Designing a minibinder against a Nudix hydrolase domain

The surface we want to cover belongs to a Nudix hydrolase domain-containing protein from the Patescibacteria group. It offers a glutamate-rich helix, strands bearing exposed aromatic rings, and loops that mix charged and greasy side chains. Our 63-residue minibinder lays its first helix across this surface, with a second helix and a loop alongside.

Here is the target: MKPVKNIEIILRAIIVNSDKILLCVSNDQPPIHYLPGGHLEYGETLEECLKREIKEEVGAVVKTSRFMETFENFFKWRGENHHEINLLYEVTLKTVNPEKIKCQESHISITWLAVSAIPKSRLLPASIHQYLIKYFNH

And here is the starting binder: SLKRMQRLLKSLKSNAWQINQLRAEERGGATDDEISAAAEDYLRKYYPQFYDENGELLPQFEQ

The two are predicted to dock like this:
């Protein structure tokens, strides 16, 4: 009997201020961008998870959130299959001052990228990248 | 906390795999096993707090 893993739920946040989107940045060169967010834990609501992840990764308080879309992701790790459902949210923050947006996780880097730069950026996963291109292209 | 670090690792695995899948495609492709191995090497390099001195995942993170 092979091991069966649960389906994982991941929340991702689109945070825009003055035509720039807030992104996490990979540690290698050239850097790769991805939306802030993270895994839902047992016993918390989606809203609680989104607020917790934004606080931990961005150091900010969520003002509003709106569900937008779902995306599935599949990958393999050490022979085990992983199935992730990404829930994409549009998010606004109570503070918009870039000087006050600081990552609370020592292992995560964040940056503001012009929304006009999204099409040429390396943003993951590809499905979310294509969604954002369409979303900001009107 | 341990719970917070376990959550971080889950997200990092997914991201590291996708990063290395993209890089493999740019170089002509790779098998899932090759991508998985490259993704773990990525984690060892940039997130050594999850690994022991021999490069093995710490037991509390093997779940």
């Amino acid at each position: 009997m092979k091991p069966v893993k649960n389906i994982e739920i991941i929340l991702r946040a689109i945070i825009v201020n003055s035509d720039k989107i807030l992104l996490c940045v990979s540690n290698d060169q050239p850097p790769i961008h991805y939306l802030p967010g993270g895994h839902l834990e047992y016993g918390e609501t989606l809203e609680e998870c989104l607020k917790r992840e934004i606080k931990e990764e961005v150091g900010a308080v969520v003002k509003t959130s709106r569900f937008m879309e779902t995306f599935e992701n599949f990958f393999k790790w050490r022979g085990e299959n992983h199935h992730e459902i990404n829930l994409l949210y549009e998010v606004t923050l109570k503070t918009v001052n870039p000087e006050k947006i600081k990552c609370q996780e020592s292992h995560i880097s964040i940056t503001w990228l012009a929304v006009s730069a999204i099409p040429k950026s390396r943003l993951l996963p590809a499905s979310i990248h294509q969604y954002l291109i369409k979303y900001f292209n009107h | 906390s341990l719970k917070r670090m376990q959550r971080l690792l889950k997200s990092l695995k997914s991201n590291a795999w996708q990063i290395n899948q993209l890089r493999a495609e740019e170089r002509g492709g790779a098998t899932d096993d090759e991508i998985s191995a490259a993704a773990e090497d990525y984690l060892r390099k940039y997130y050594p707090q999850f690994y022991d001195e021999n490069g093995e995942l710490l037991p509390q993170f093997e779940q």

Every structure and binding outcome I describe is computed, and none is measured. A script chooses the edits, always in the binder. Each mutant is built on the best design so far and compared with it, and its edits carry forward only when I say so.

Mutant 1. With K13→L/R23→M/Q49→H, the binder is predicted to grip the target less well. Leucine still lies against target F75 and W77, and histidine keeps the hydrogen bond to target H107. But methionine gives up the salt bridge to target D28, and binder S11 loses its bond to target H39. Those polar losses may be the cost.

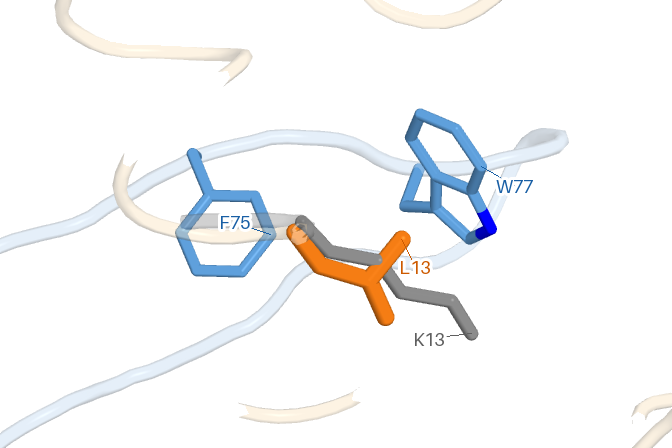
K13→L beside target F75 and W77, with the old side chain gray, the new one orange and target residues blue. Here and below, any dashes link polar atoms that lie close in one sampled model; the text goes by what most predictions agree on, which may be fewer bonds.

Mutant 2. The M5→T/R7→H/Y46→L variant is modelled to associate less readily. Histidine hydrogen-bonds to target E41 but loses arginine's salt bridge to E56. Leucine only grazes target N27, where tyrosine covered N27 and D28, and position 5 loses a marginal contact. The interface thins in several places, so we cannot blame one edit.

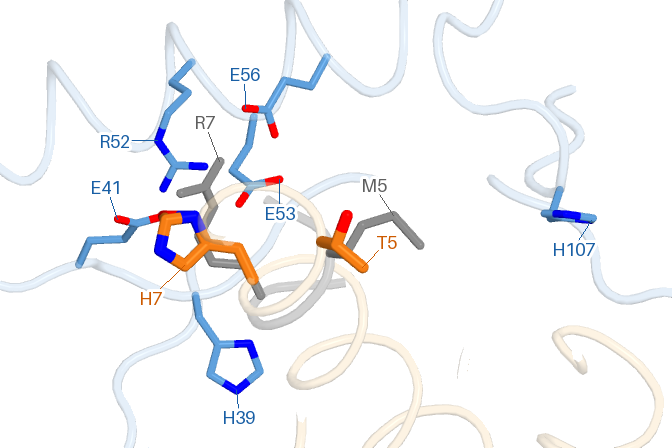
R7→H and M5→T with target E41, R52, E56 and H107.

Mutant 3. R23→H/E40→R/L57→A engages the target far less strongly in the prediction. The model cannot place it reliably, so we have only the old contacts to go on. Binder R23 paired with target D28, and binder E40 with target R78. Reversing the charge at 40 plausibly turns attraction into repulsion.

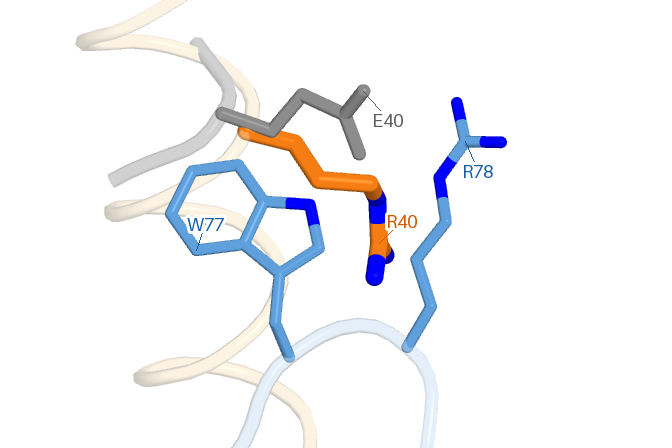
E40→R, laid onto the earlier design's pose, near target W77 and R78.

Mutant 4. Per the model, K13→G/L22→M/D32→N lowers affinity. Again the placement is uncertain. Binder positions 22 and 32 made only glancing contacts, whereas K13 rested on target F75 and W77. Glycine removes that side chain and tends to destabilize helices, which makes it my suspect.

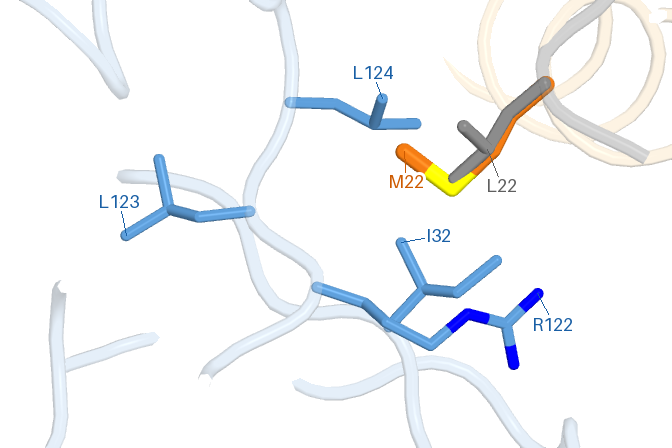
L22→M near target I32, R122 and L124.

Mutant 5. With S11→D/N15→R/R23→Y, the predicted grip improves. Aspartate bonds to target H39 as serine did and also reaches its backbone. Arginine adds a hydrogen bond to target Y34, and tyrosine replaces the salt bridge to target D28 with a hydrogen bond and packing. Binder K10 also pairs with target E41. These gains seem to outweigh binder Q49 leaving target H107, and the like charges that D11 meets in target E53 and E57, and R15 in target R12. All three edits carry forward.

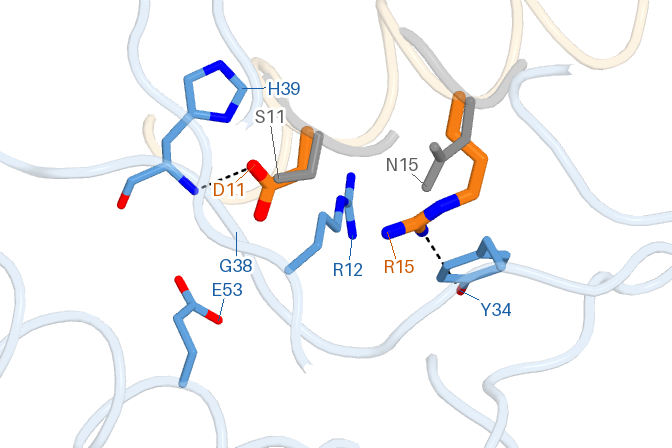
S11→D and N15→R among target R12, Y34, H39 and E53.

Mutant 6. The I19→L/N20→D/L22→I variant is computed to associate far less readily than our new best. Positions 19 and 22 both rested on target I32 and L124. Now 19 trades L124 for R122, 22 only brushes L124, and 20 still has no stable partner. Loosening both holds on this greasy patch may be the trouble, though two bonds from mutant 5, at binder K10 and D11, also go.

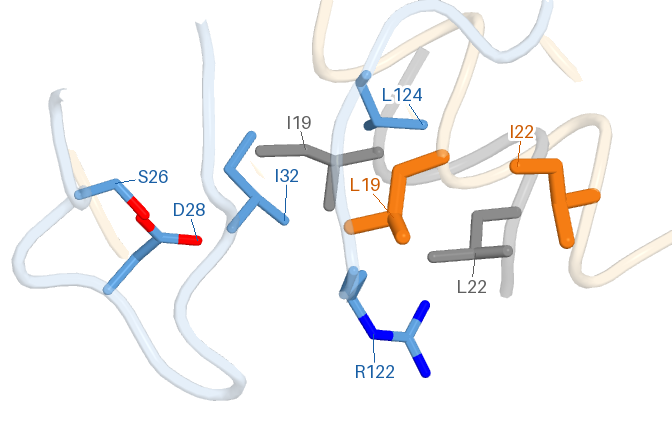
I19→L and L22→I beside target I32, R122 and L124.

Mutant 7. L9→F/I19→L/N20→D engages the target less strongly in the model. This time leucine 19 keeps both target I32 and L124, and the new phenylalanine skims target W77. Binder K10 and D11 lose the same two bonds, while other salt bridges form. The contacts give no clear explanation.

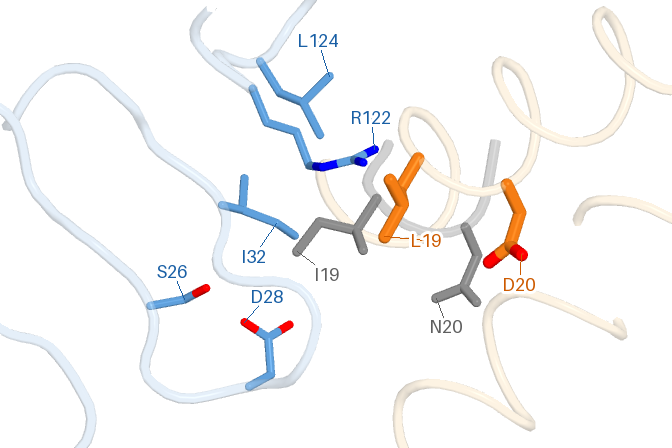
I19→L and N20→D near target D28, I32 and L124.

Mutant 8. The model expects R7→S/E26→K/L43→M to reduce affinity. Serine bonds to target E41 but loses the bridge to E56, and lysine abandons glutamate's pairing with target R122. Methionine still rests on target W77, but binder E40 loses its bridge to target R78. Shedding so many charge pairs together is a likely cause.

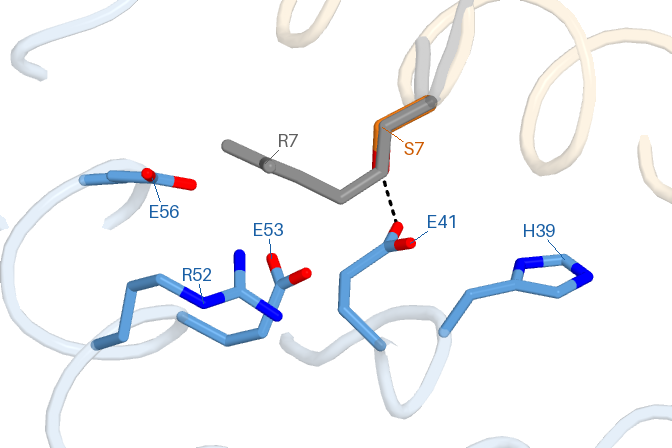
R7→S facing target E41, R52, E53 and E56.

Mutant 9. With L8→S/Y23→H/E40→L, the binder is predicted to hold on less well. Serine gives up most of leucine's contact with target H107. Histidine keeps the hydrogen bond to target D28 without the packing. Leucine 40 still meets target W77 but has no charge to offer R78. Each edit removes something, and any could matter.

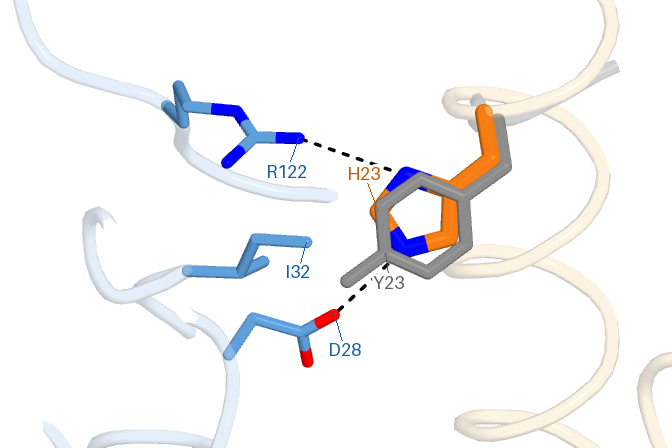
Y23→H with target D28, I32 and R122.

Mutant 10. The R7→A/S36→F/E40→S variant is expected to associate less readily. Alanine hardly reaches target E41 and loses the bridge to E56. Phenylalanine packs against target W77 and R78, but cannot make serine's hydrogen bonds to the backbone of K76 and R78. Serine 40 loses the R78 salt bridge. The added packing apparently does not repay the polar losses.

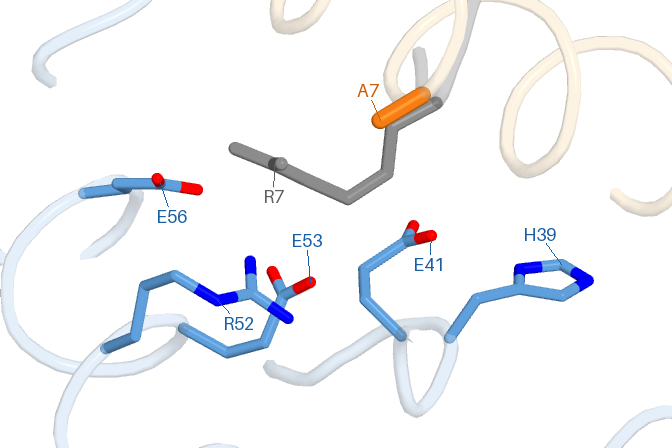
R7→A facing target E41, R52 and E56.

Mutant 11. Q6→R/L22→I/Y42→D engages the target more strongly in the prediction. The edited positions do not explain it: arginine has no lasting partner, isoleucine loosens its contact with target I32 and L124, and aspartate replaces a hydrogen bond to target D28 with a like charge. Elsewhere, binder K3, M5 and R7 gain contacts with target E41, H107 and E53 respectively, so a shift in seating may help. These edits carry forward together.

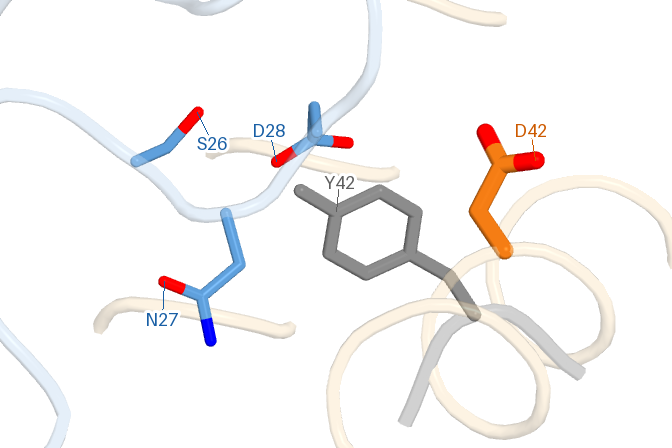
Y42→D beside target S26, N27 and D28.

Mutant 12. Per the model, I19→L/N20→D/Q60→E leaves affinity about where the new best has it. Leucine drops target R122 but keeps I32 and L124, and positions 20 and 60 stay clear of the target. So the pair of edits shared with mutants 6 and 7 can be tolerated in this setting.

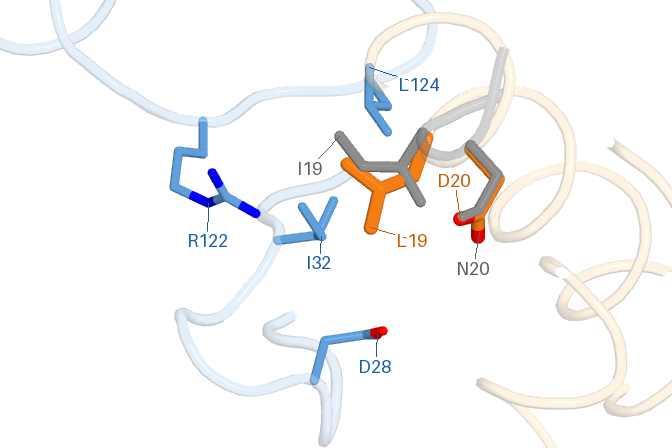
I19→L and N20→D near target I32, R122 and L124.

Mutant 13. With D11→F/I22→T/Y23→F, the predicted grip is far weaker. In the best design so far, binder D11 pairs with target R12 and bonds to H39, while binder Y23 now bonds to target R122. The two phenylalanines lose all of these bonds, although the one at 11 packs against target R12 and Y34. Position 22 stays marginal. I infer that these sites prefer polar groups.

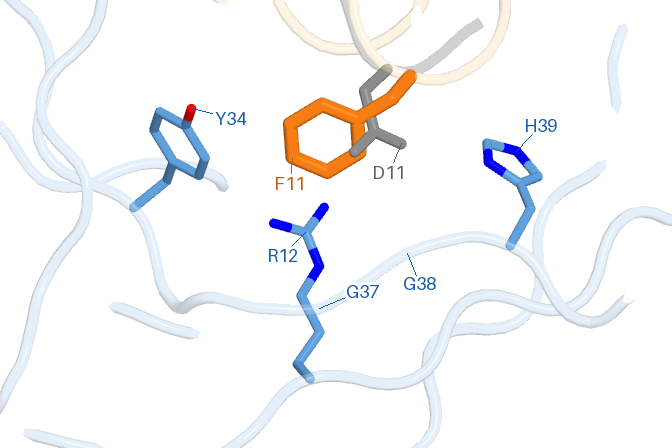
D11→F among target R12, Y34 and H39.

Mutant 14. The I19→L/S36→A/Y46→H variant is modelled to associate far less readily. Leucine now keeps only target I32, and alanine loses the hydrogen bond to the backbone of target K76. Tyrosine 46 spanned target N27, D28 and Q29, with hydrogen bonds at both ends, whereas histidine holds only D28. Weakening three separate footholds could account for the drop.

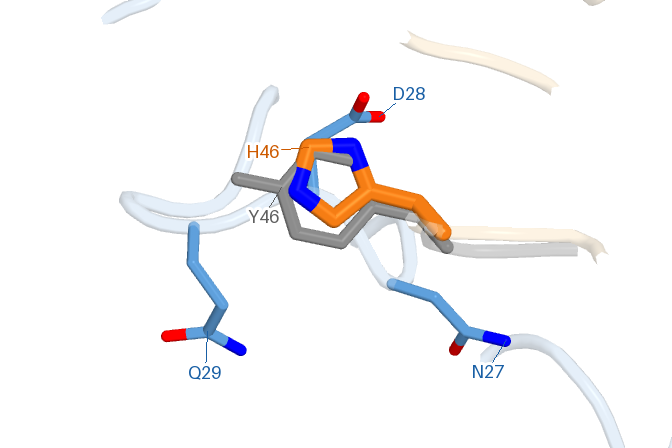
Y46→H against target N27, D28 and Q29.

Mutant 15. D11→N/K13→W/L57→Y engages the target far less strongly in the model. Asparagine keeps the bond to target H39 but loses the bridge to R12. Tryptophan meets target F75 and W77 as lysine did, tyrosine adds W77 to its R78 contact, and binder A39 comes off W77. The big rings may crowd this area, but the contacts do not settle it.

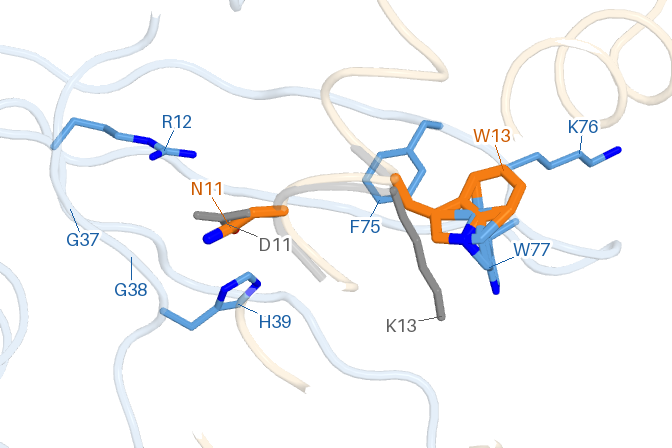
D11→N and K13→W with target R12, H39, F75 and W77.

Mutant 16. The model expects D11→S/W17→Y/Q60→E to leave affinity roughly unchanged. Serine keeps the bond to target H39 without the R12 bridge, which suggests that bridge is dispensable. Tyrosine packs against target F75 and K76, though tryptophan's hydrogen bond to the K76 backbone goes. Position 60 remains out of contact.

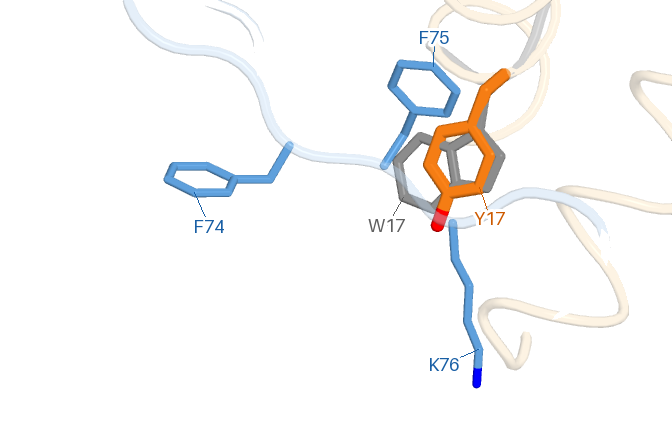
W17→Y beside target F74, F75 and K76.

Mutant 17. With R7→Q/I19→N/L57→P, the predicted grip is about the same. Glutamine gives up salt bridges to target E41, E53 and E56, but binder K3 and R4 form new ones to E41 and E53, perhaps compensating. Asparagine still lies against target I32 and L124 and bonds to R122, while proline stays on target R78.

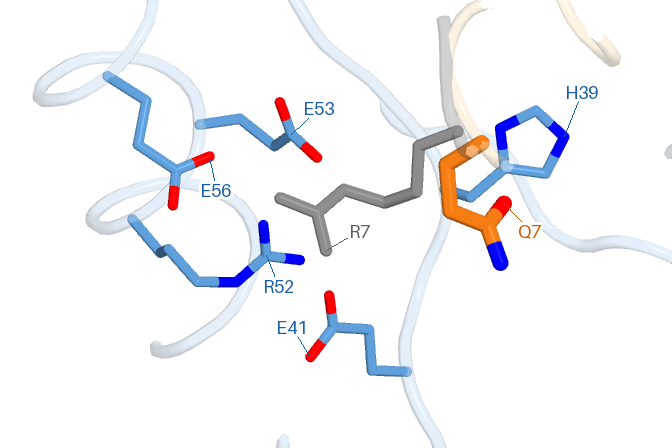
R7→Q facing target H39, E41, E53 and E56.

Mutant 18. The K10→N/D11→F/Y47→M variant is computed to associate far less readily. It has no trustworthy placement. Binder K10 and D11 both met target H39, and Y47 bonded to the backbone of target N27. Phenylalanine at 11 again accompanies a large drop, though never as the only edit.

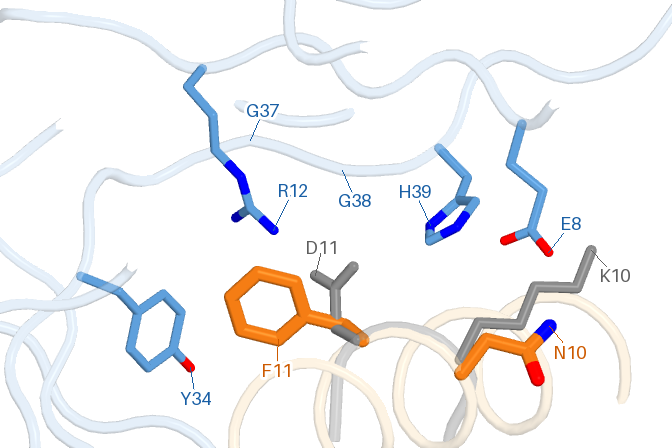
D11→F and K10→N, laid onto the earlier design's pose, near target R12, Y34 and H39.

Mutant 19. K3→Y/K13→I/W17→F engages the target less strongly in the prediction. Tyrosine adds a hydrogen bond to target E41, and isoleucine keeps target F75 and W77. Phenylalanine loses the bond to the target K76 backbone, but so did tyrosine in mutant 16, so that alone is an unconvincing cause. Binder A39 again leaves target W77, which may matter more.

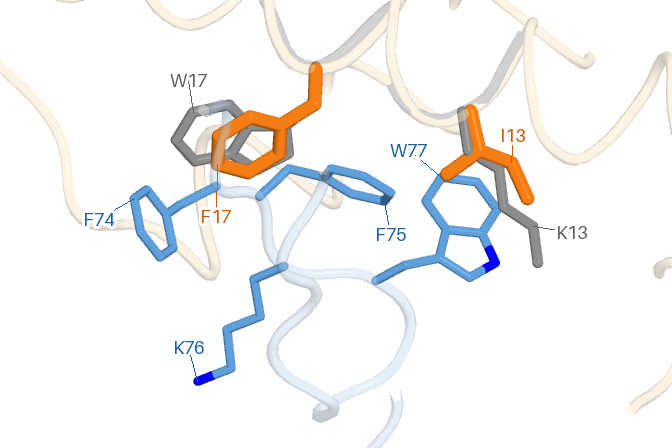
W17→F and K13→I beside target F75, K76 and W77.

The overall best is mutant 11, carrying Q6→R/S11→D/N15→R/L22→I/R23→Y/Y42→D. It is predicted to bind far better than the starting design, and the model is confident of its interface.

Its sequence is: SLKRMRRLLKDLKSRAWQINQIYAEERGGATDDEISAAAEDDLRKYYPQFYDENGELLPQFEQ

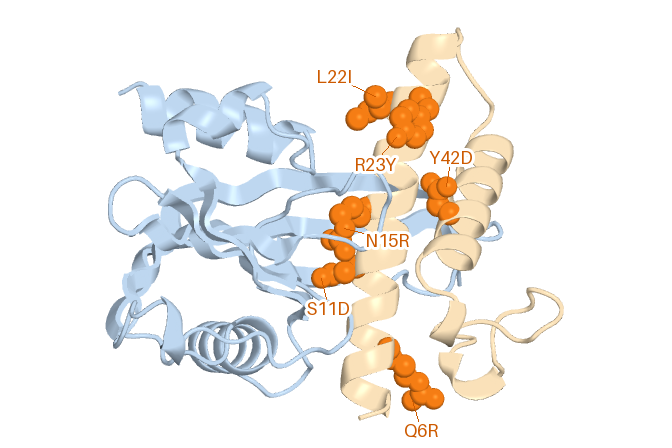
The final complex, with the target pale blue, the binder pale orange and side chains that differ from the start as orange spheres.

So what does this target want? Every mutant combines edits, so these are inferences. The predictions favor positive charge among binder positions 3, 4 and 7, facing target E41, E53 and E56, with some freedom in which supplies it. They favor a small hydrogen-bonding side chain at binder 11, aspartate or serine, for target H39. Arginine at binder 15 lies against target Y34, and position 19 does best when it reaches both target I32 and L124.

Around target F75 and W77, the predictions favor binder K13, with tryptophan or tyrosine at 17. They also favor binder S36 for the target K76 backbone, binder E40 for target R78, and tyrosines at 23, 46 and 47 for target R122 and the N27 to Q29 loop.

They weigh against phenylalanine at binder 11, losing the acid at 40, shrinking the tyrosine at 46, and replacing lysine 13. Above all, they discourage trading a hydrogen bond or salt bridge for a greasy side chain just because it fills the space.